Interviewer: What is the target, and where is its site?

Designer: It is glucokinase, the enzyme that phosphorylates glucose. The site lies along beta strands bordered by loops and helices.

Interviewer: The target sequence is: MALTIGVDVGGTKIAYGVVDEHGAIIERGLRHSPAGSPEKMALTIADAVTELAARHSVEAVGIGAAGFVDETRSVIRFAPNLAWREEPLREKVGELVGLPIVVENDANAMAWGEYRFGAGRGESHVLCVTVGTGIGGGIVLGGELYRGRWGMGAEFGHMQAVPGGRACGCGNEGCWERYASGSALLMEARNNAQADPEGAAHLLRLGGGSAEGVQGEHVTEAARQGDRAALAAFESLARWLAQGLADMAAVLDPGCFIIGGGVSGAADLFVDRVREEFAARLTGRGHRPLAEIRVAEMGPSAGLVGAADLARLR

The starting minibinder, 63 residues long, is: MIDDLSPEDREFFRKMAREFFGEDIDDYWKIEYLVDKLPEEKADEVYKYANENSPELVDFFLR

Here is the predicted structure of the unmutated complex.
């Protein structure tokens, strides 16, 4: 059995664990993420690794990091929510623990986990799309994780869906994630509730009497109770998701898409509509196979497991 | 949800909220908010408690 350690570094917490070649987590733990200090971060990761390596014979460590990782799987060029700026994380941790290190983008690690052990099994061309605050994901082509020339591939949340559209935190306008994310779902639900308060009775009740009080989980709950404003928000989500998936299928022709992230817990409310809209929008429809649209199976551990598996395959 | 946690885990968070924020917790759904508000050292205590005492709480934080 080739055991490796996976480490999933977020802005708030670090999840880590020992993972076997089948994607099973043998032991796991958590640490607070010292997001403001690259030095404390490297020491925290090294300490977690050392703790597990004292109890398990591990061959390597994979670190899934919320940032832009370079083409060599070594340096984090930039992280929006962590103090990483040209951070040589692979070298720092490797020197502290004396094990081979692989650093990978967190969304890529999650996509690899789903491809290997989750909803992507049986396919060699898989696009994993995470729908949360924004849109992230990863791309597997021919059984290999696609990273792009400089490690910057798979940033499809920033494809321009609407030229001149909504302002995006990345500095562009009209990015797909501004229309097809969980944040966009919430914004649509709030707007719908303001425009038709009578059709939004469940949403407004859950929001404490106002659209501004509505949160993401309220949208899902209200939709399950038949709230028209919440259901319309999921219809909008489905149409925008399908548009982006059809665009990516035109470029990459995958065997399947995997929908993950926090909104995937509500998949029964929108995924069938995504399938319908995707089929209707696809170039060459009626004359080509349709990619399947699947729902992620691994849950929050996908990144940890994926990172561990990438370290095994280094 | 958090209300599925053991009585021991719920009491740990109740004590933490009282001691640090002066608040009583009546909705265990708020535990992530409490952890987000804690200074780094106290957040580490929560994760250390979970690692050492509650596999269920570790699973909760991983969700």
């Amino acid at each position: 059995m080739a055991l490796t350690i996976g480490v999933d570094v977020g802005g708030t917490k670090i999840a880590y664990g020992v993972v076997d070649e089948h994607g099973a987590i043998i032991e796991r733990g958590l640490r607070h993420s010292p997001a403001g200090s690259p030095e404390k971060m490297a020491l925290t990761i090294a300490d977690a690794v050392t703790e597990l390596a004292a109890r398990h014979s591990v061959e390597a460590v994979g670190i899934g990091a919320a940032g832009f990782v370079d083409e060599t799987r070594s340096v984090i060029r930039f992280a929006p929510n962590l103090a990483w700026r040209e951070e040589p994380l692979r070298e720092k941790v490797g020197e502290l623990v004396g094990l081979p290190i692989v650093v990978e983008n967190d969304a890529n690690a999650m996509a690899w986990g789903e491809y290997r052990f989750g909803a992507g099994r049986g396919e060699s061309h898989v696009l994993c799309v995470t729908v949360g605050t924004g849109i992230g994901g990863g791309i597997v082509l021919g059984g290999e994780l696609y990273r792009g020339r400089w490690g910057m591939g798979a940033e499809f949340g920033h494809m321009q869906a609407v030229p001149g559209g909504r302002a995006c935190g990345c500095g562009n306008e009209g990015c797909w994630e501004r229309y097809a994310s969980g944040s966009a779902l919430l914004m649509e639900a709030r707007n719908n509730a303001q425009a038709d308060p009578e059709g939004a009775a469940h949403l407004l009740r859950l929001g404490g009497g106002s659209a501004e009080g509505v949160q993401g989980e309220h949208v899902t709950e209200a939709a399950r109770q038949g709230d028209r404003a919440a259901l319309a928000a999921f219809e909008s989500l489905a149409r925008w998701l399908a548009q982006g998936l059809a665009d990516m299928a035109a470029v990459l022709d995958p065997g399947c898409f995997i929908i993950g992230g926090g909104v995937s817990g509500a998949a029964d409310l929108f995924v069938d509509r995504v399938r319908e809209e995707f089929a209707a929008r696809l170039t060459g429809r009626g004359h080509r196979p349709l990619a399947e649209i699947r729902v992620a199976e691994m849950g929050p551990s996908a990144g940890l497991v994926g990172a561990a598996d990438l370290a095994r395959l280094r | 949800m958090i209300d599925d946690l053991s009585p021991e885990d719920r009491e740990f968070f109740r004590k933490m909220a009282r001691e640090f924020f002066g608040e009583d917790i009546d909705d265990y759904w708020k535990i992530e908010y409490l952890v987000d508000k804690l200074p780094e050292e106290k957040a580490d205590e929560v994760y250390k408690y979970a690692n050492e005492n509650s596999p269920e709480l570790v699973d909760f934080f991983l969700r």

What are the comparisons based on?

Designer: Every structure and outcome is a computed prediction, with no experiment to confirm it. Each candidate is compared with the parent sequence, meaning the best design so far.

Interviewer: Is the predicted effect of D36E/D44S/N51L on affinity enhancing, neutral or detrimental?

Designer: Detrimental. The binder lengthens an acid in helix 2, while helix 3 loses a charge and trades an amide for leucine. Neither this candidate nor the start can be placed reliably on the target, so contacts offer no explanation. The start remains the parent sequence.

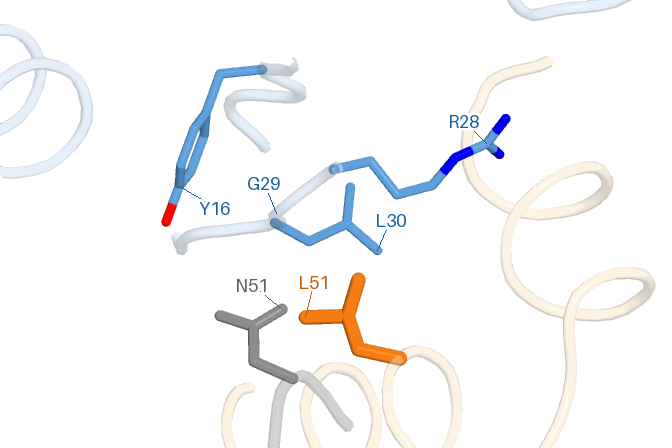
N51L is shown near target Tyr16, Arg28, Gly29 and Leu30, with the old side chain gray, the new one orange and target residues blue. Each close-up shows one of several predicted models, with close polar atoms joined by dashes; the description keeps to bonds found in a majority of the models.

Interviewer: Would D59E/F61L/L62A/R63Q be expected to outcompete the parent sequence?

Designer: Yes, plausibly it would, and it is carried forward. A defined pose appears, with binder Leu61 in helix 4 resting against target Leu30 and making a backbone hydrogen bond to target Lys13. Binder Ala62 and Gln63 only graze the surface, and Glu59 has no lasting contact. Removing an arginine may suit this basic site, but the four substitutions share the credit.

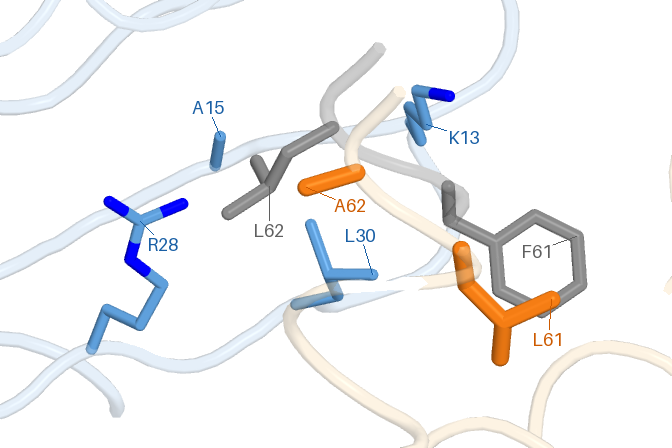
L62A and F61L are shown with target Lys13, Ala15, Arg28 and Leu30.

Interviewer: Does V35I/D44N/E45A represent an improvement in predicted binding?

Designer: Yes, an improvement, and all three are kept. In helix 3, binder Asp44 only brushes target His32, whereas Asn44 hydrogen-bonds to its backbone. An amide can donate a hydrogen bond where a carboxylate cannot, which may explain the gain. Binder positions 35 and 45 make no consistent contact but could contribute indirectly.

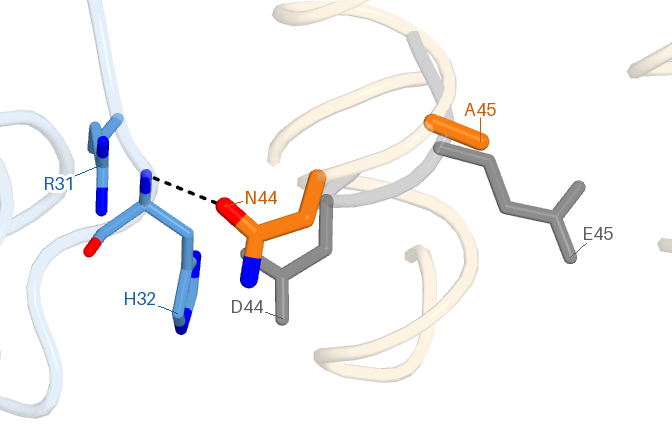
D44N and E45A are shown with target Arg31 and His32.

Interviewer: How do the predictions tag K30A/L61M/Q63V: better, worse or tie?

Designer: Worse, so it is dropped. In the parent sequence, Leu61 and the terminal Gln63 lie against target Leu30 and Pro300 respectively, and both bond through their backbones to target Lys13. Binder Lys30 is off the interface. The candidate has no dependable pose, perhaps because the new side chains fit the binder's tail less well against the target.

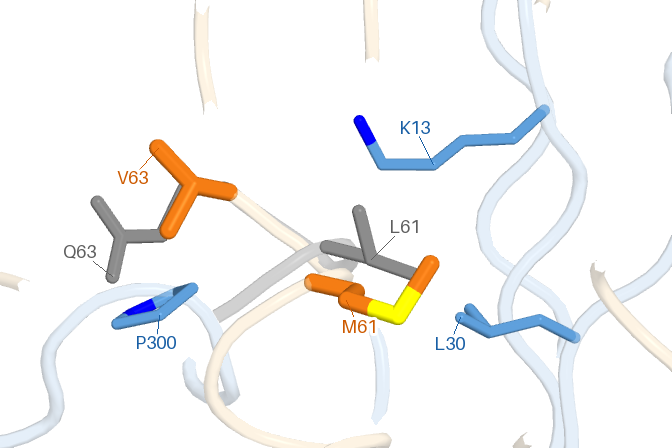
Q63V and L61M are shown with target Lys13, Leu30 and Pro300.

Interviewer: Describe how E40Y/N51M binds compared with the parent sequence.

Designer: It is predicted to bind more weakly and is set aside. Along helix 3, binder Glu40 leans on target His32, while binder Asn51 covers target Gly29 and hydrogen-bonds to the backbone of Leu30. With the substitutions, the placement becomes uncertain. Methionine cannot reproduce the amide's bonding, though the bulky tyrosine may also matter.

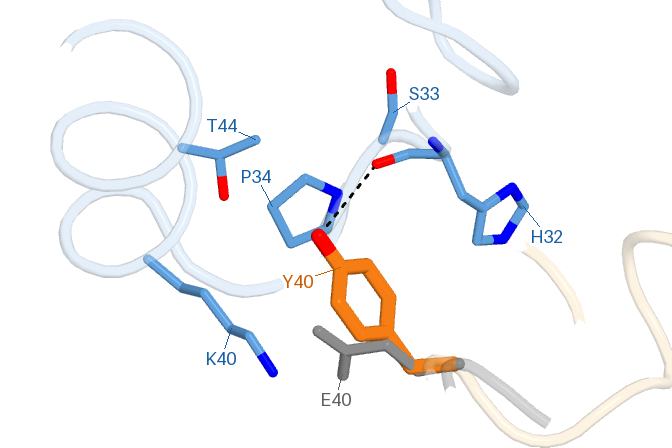
E40Y is shown with target His32, Pro34 and Lys40.

Interviewer: Classify the modelled effect of E40R/E59D/A62V on affinity.

Designer: Strongly detrimental. The parent sequence, which stays, has Glu40 against target His32 and only glancing contacts from its own Glu59 and Ala62. The candidate finds no convincing position. Reversing the charge at binder position 40 could repel nearby target Lys40, but the shorter acid and branched valine are not tested separately.

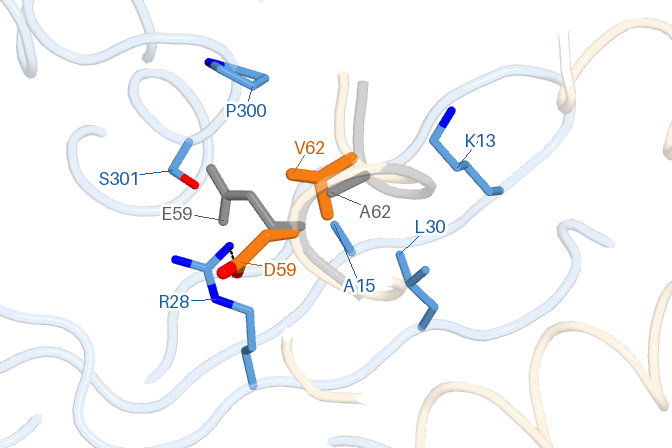
A62V and E59D are shown with target Lys13, Arg28, Leu30 and Pro300.

Interviewer: Would K30H/E40Q/N51L/A62D outcompete the parent sequence?

Designer: No, it is expected to lose by a wide margin, and it has no reliable pose. Leucine cannot make binder Asn51's hydrogen bond to the target backbone, glutamine neutralizes the acid beside target His32, and aspartate puts a charge where alanine skims target Leu30. Any of these could hurt, and nothing is kept.

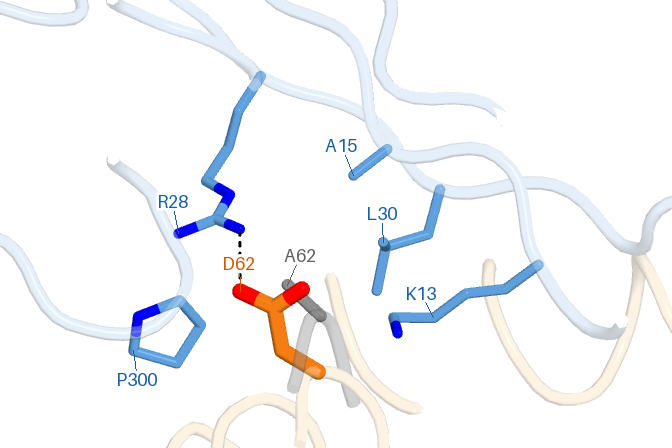
A62D is shown with target Lys13, Arg28, Leu30 and Pro300.

Interviewer: Does M1G/D9S/E32I improve computed binding?

Designer: Yes, and it becomes the parent sequence. The contacts do not explain why. These binder positions, at the N-terminus and in helices 1 and 2, have no persistent target contact before or after. Binder Leu61 and Gln63 even lose their packing against target Leu30 and Pro300.

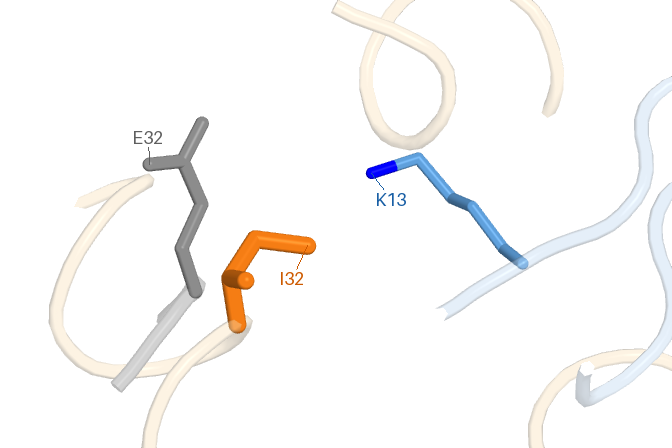
E32I is shown with target Lys13.

Interviewer: Tag the prediction for Y28P/Y33K: better, worse or tie.

Designer: Better, and both helix 2 substitutions are carried forward. Binder Pro28 gives up the tyrosine's faint contact with target Lys13, while binder position 33, previously unengaged, forms a salt bridge with target Glu217. Binder Tyr47 also settles against target Lys13. The charge pair and the added packing may both help.

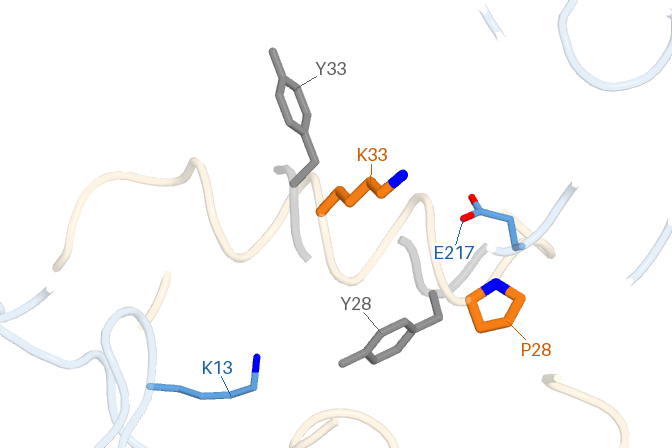
Y33K and Y28P are shown with target Lys13 and Glu217.

Interviewer: How does I32V/K33R/Y47L bind relative to the parent sequence?

Designer: More weakly, as modelled, so it is discarded. Binder Val32 still grazes target Lys13, and binder Arg33 keeps the bridge to target Glu217. In helix 3, binder Leu47 meets the same target residues as the tyrosine: Lys13, Leu30, Arg31 and His32. A leucine may cover them less fully than a broad ring. Binder Gln63 also loses its backbone bond to target Lys13.

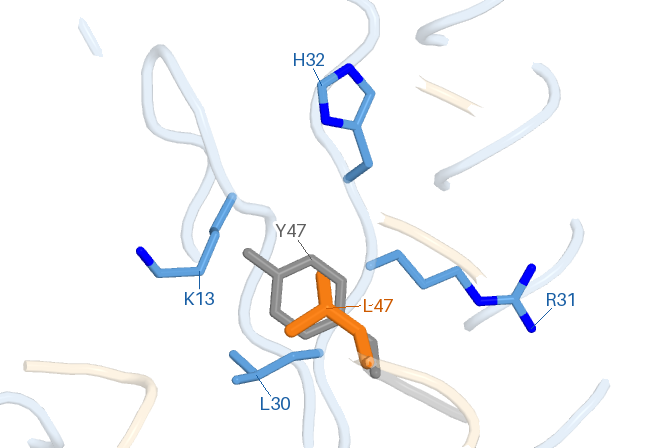
Y47L is shown with target Lys13, Leu30, Arg31 and His32.

Interviewer: Is E40L/Y47L/E59Y enhancing, neutral or detrimental for predicted affinity?

Designer: Severely detrimental, and the parent sequence stands. Its Glu40 and Glu59 form salt bridges with target Lys40 and Arg28 respectively. Leucine and tyrosine pack at those positions but pair with neither charge. Binder position 47 also loses its packing on target Lys13, and binder Gln63 its bond to that lysine. Hydrophobic contact seems a poor replacement for these polar pairings.

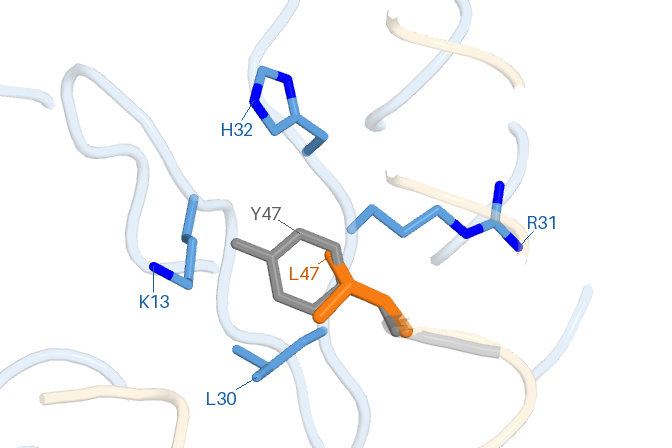
Y47L is shown beside target Lys13, Leu30, Arg31 and His32.

Interviewer: Would I32R/D36F/N44L/L61K outcompete the parent sequence for the target?

Designer: No, it is predicted to lose heavily and is dropped. Binder Asp36 in helix 2 hydrogen-bonds to target Thr12 and pairs with target Lys13, while binder Asn44 bonds to the target's His32 backbone. Phenylalanine and leucine side chains can do none of this, and the other substitutions bring positive charges near that lysine. Together these may explain why no clear pose remains.

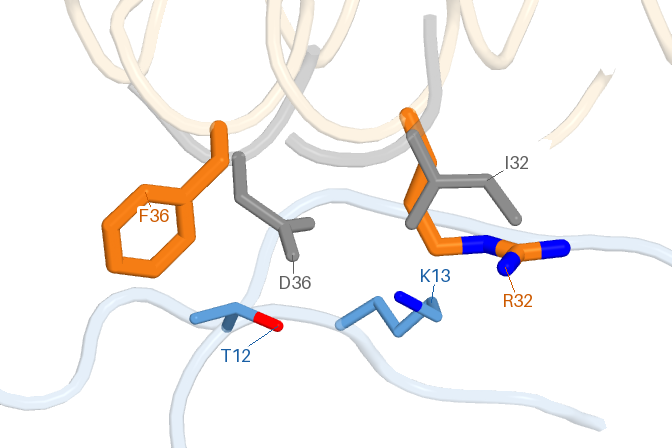
I32R and D36F are shown with target Thr12 and Lys13, with the candidate overlaid on the earlier design's pose.

Interviewer: Does Y47H/L61E/Q63Y represent an improvement in binding?

Designer: No, a large predicted regression, so the parent sequence is unchanged. The binder swaps the broadly packed Tyr47 for a smaller, more polar ring, gains an acid near target Leu30, and adds bulk by target Pro300. Each is a plausible cost, but with the placement uncertain, none can be singled out.

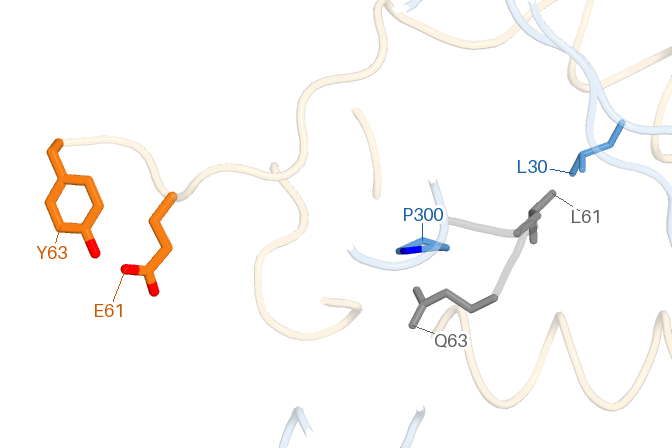
Q63Y and L61E are shown with target Leu30 and Pro300, with the candidate overlaid on the earlier design's pose.

Interviewer: Is D36S/E40D/L61V/A62I computed to be better, worse or a tie?

Designer: Far worse, and it is not kept, despite new contacts. Binder Val61 and Ile62 pack more closely on the strands, binder Asp40 keeps the salt bridge and bonds to target His32, and binder Asn51 gains a bond to target Tyr16. However, Ser36 lacks the binder aspartate's hydrogen bond and salt bridge. The binder also loses the bonds from its Asn44 and Gln63, and Tyr47's packing on target Lys13. The extra packing may come at the expense of more valuable contacts.

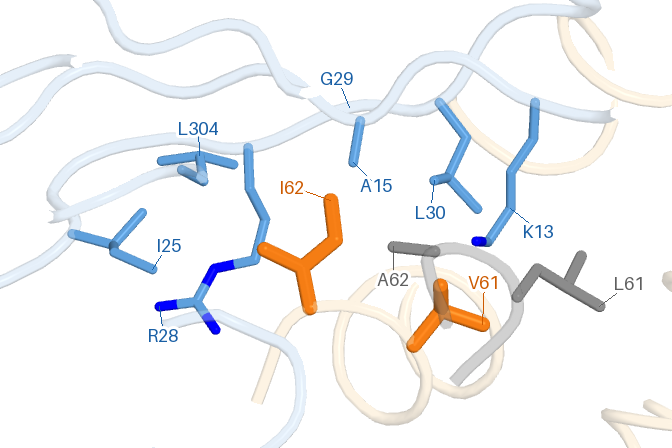
A62I and L61V are shown with target Lys13, Ala15, Arg28 and Leu30, with the old binder overlaid on the new pose.

Interviewer: Describe the binding of N44Y/P55W/L61M against that of the parent sequence.

Designer: It is expected to be much weaker, so it is set aside. Tyrosine replaces the compact amide bonded to the target's His32 backbone, and tryptophan replaces a helix 4 proline that just reaches target Arg28. Methionine takes over a light contact near target Leu30. No trustworthy pose results, possibly because the large rings obstruct a close approach.

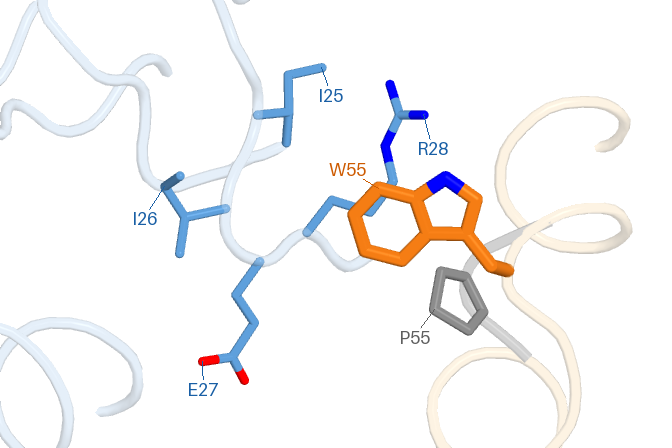
P55W is shown with target Ile25, Ile26, Glu27 and Arg28.

Interviewer: Classify the effect of F60L on predicted affinity.

Designer: Enhancing, and it is carried forward. Here the credit belongs to one substitution, yet neither side chain at this helix 4 position holds a contact with the target. Leucine might help the helix sit within the binder, but the contacts do not show a cause.

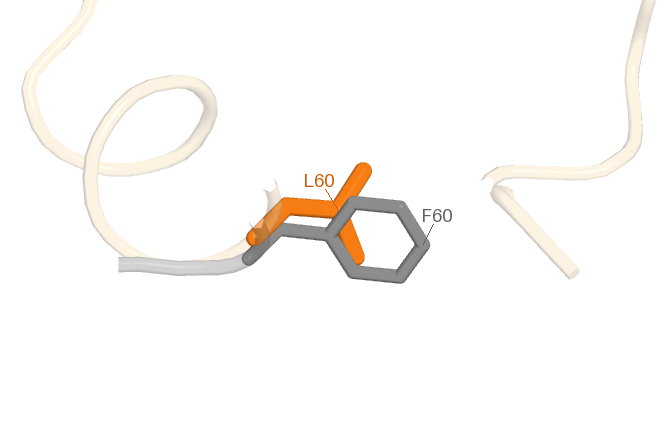
F60L is shown with no target residue close enough to draw.

Interviewer: Would Y47D/E59L/A62F outcompete the parent sequence?

Designer: No, it is predicted to fall far behind, and its position is unresolved. The binder loses the Tyr47 ring and the acid that pairs with target Arg28, while phenylalanine replaces a small alanine lying against target Leu30. Lost packing, lost charge pairing and crowding could all contribute.

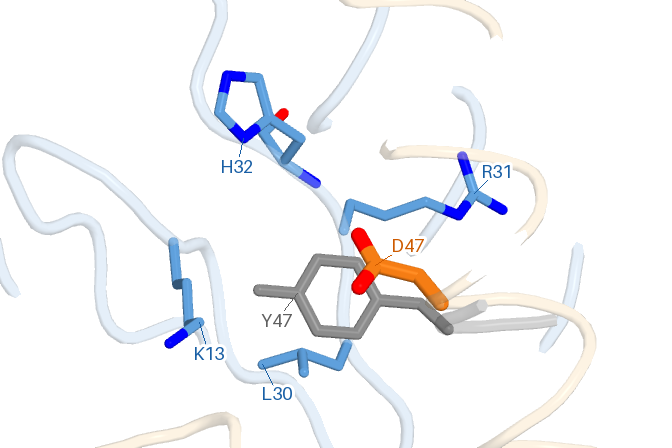
Y47D is shown with target Lys13, Leu30, Arg31 and His32.

Interviewer: Which design is best overall?

Designer: The one combining D59E/F61L/L62A/R63Q, V35I/D44N/E45A, M1G/D9S/E32I, Y28P/Y33K and F60L. It has a confidently modelled interface and is predicted to bind far better than the start. Its sequence is: GIDDLSPESREFFRKMAREFFGEDIDDPWKIIKLIDKLPEEKANAVYKYANENSPELVELLAQ

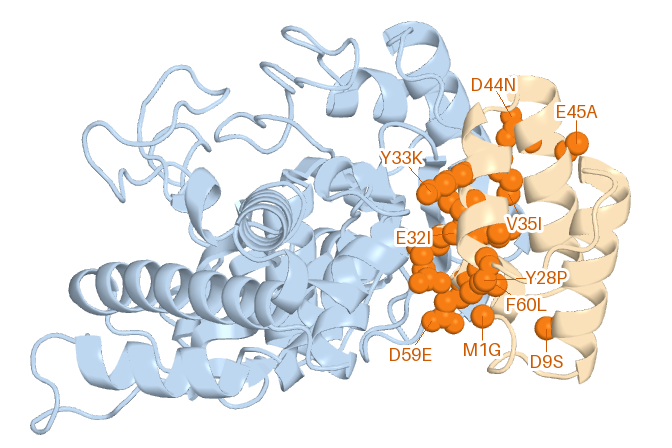
The whole final complex is shown with the target pale blue, the binder pale orange and side chains that differ from the start as orange spheres.

Interviewer: What does this target want from a binder?

Designer: The predictions favor helices 3 and 4 lying along the target strand from Arg28 to His32. The binder's amides, Asn44 and Asn51, hydrogen-bond to that strand's backbone, and its aromatic Tyr47 spreads across target Lys13, Leu30, Arg31 and His32. Its small nonpolar Ala43, Val58 and Ala62 fill in around them.

They also favor binder acids around this core: Asp36 at target Thr12, Glu40 at target Lys40, and Glu59 at target Arg28. At the binder's tail, Gln63 rests on target Pro300 and bonds through its backbone to target Lys13.

They disfavor replacing those acids and amides with hydrophobic residues, shrinking binder Tyr47, or enlarging binder Ala62, although each of these lessons is inferred from combined substitutions.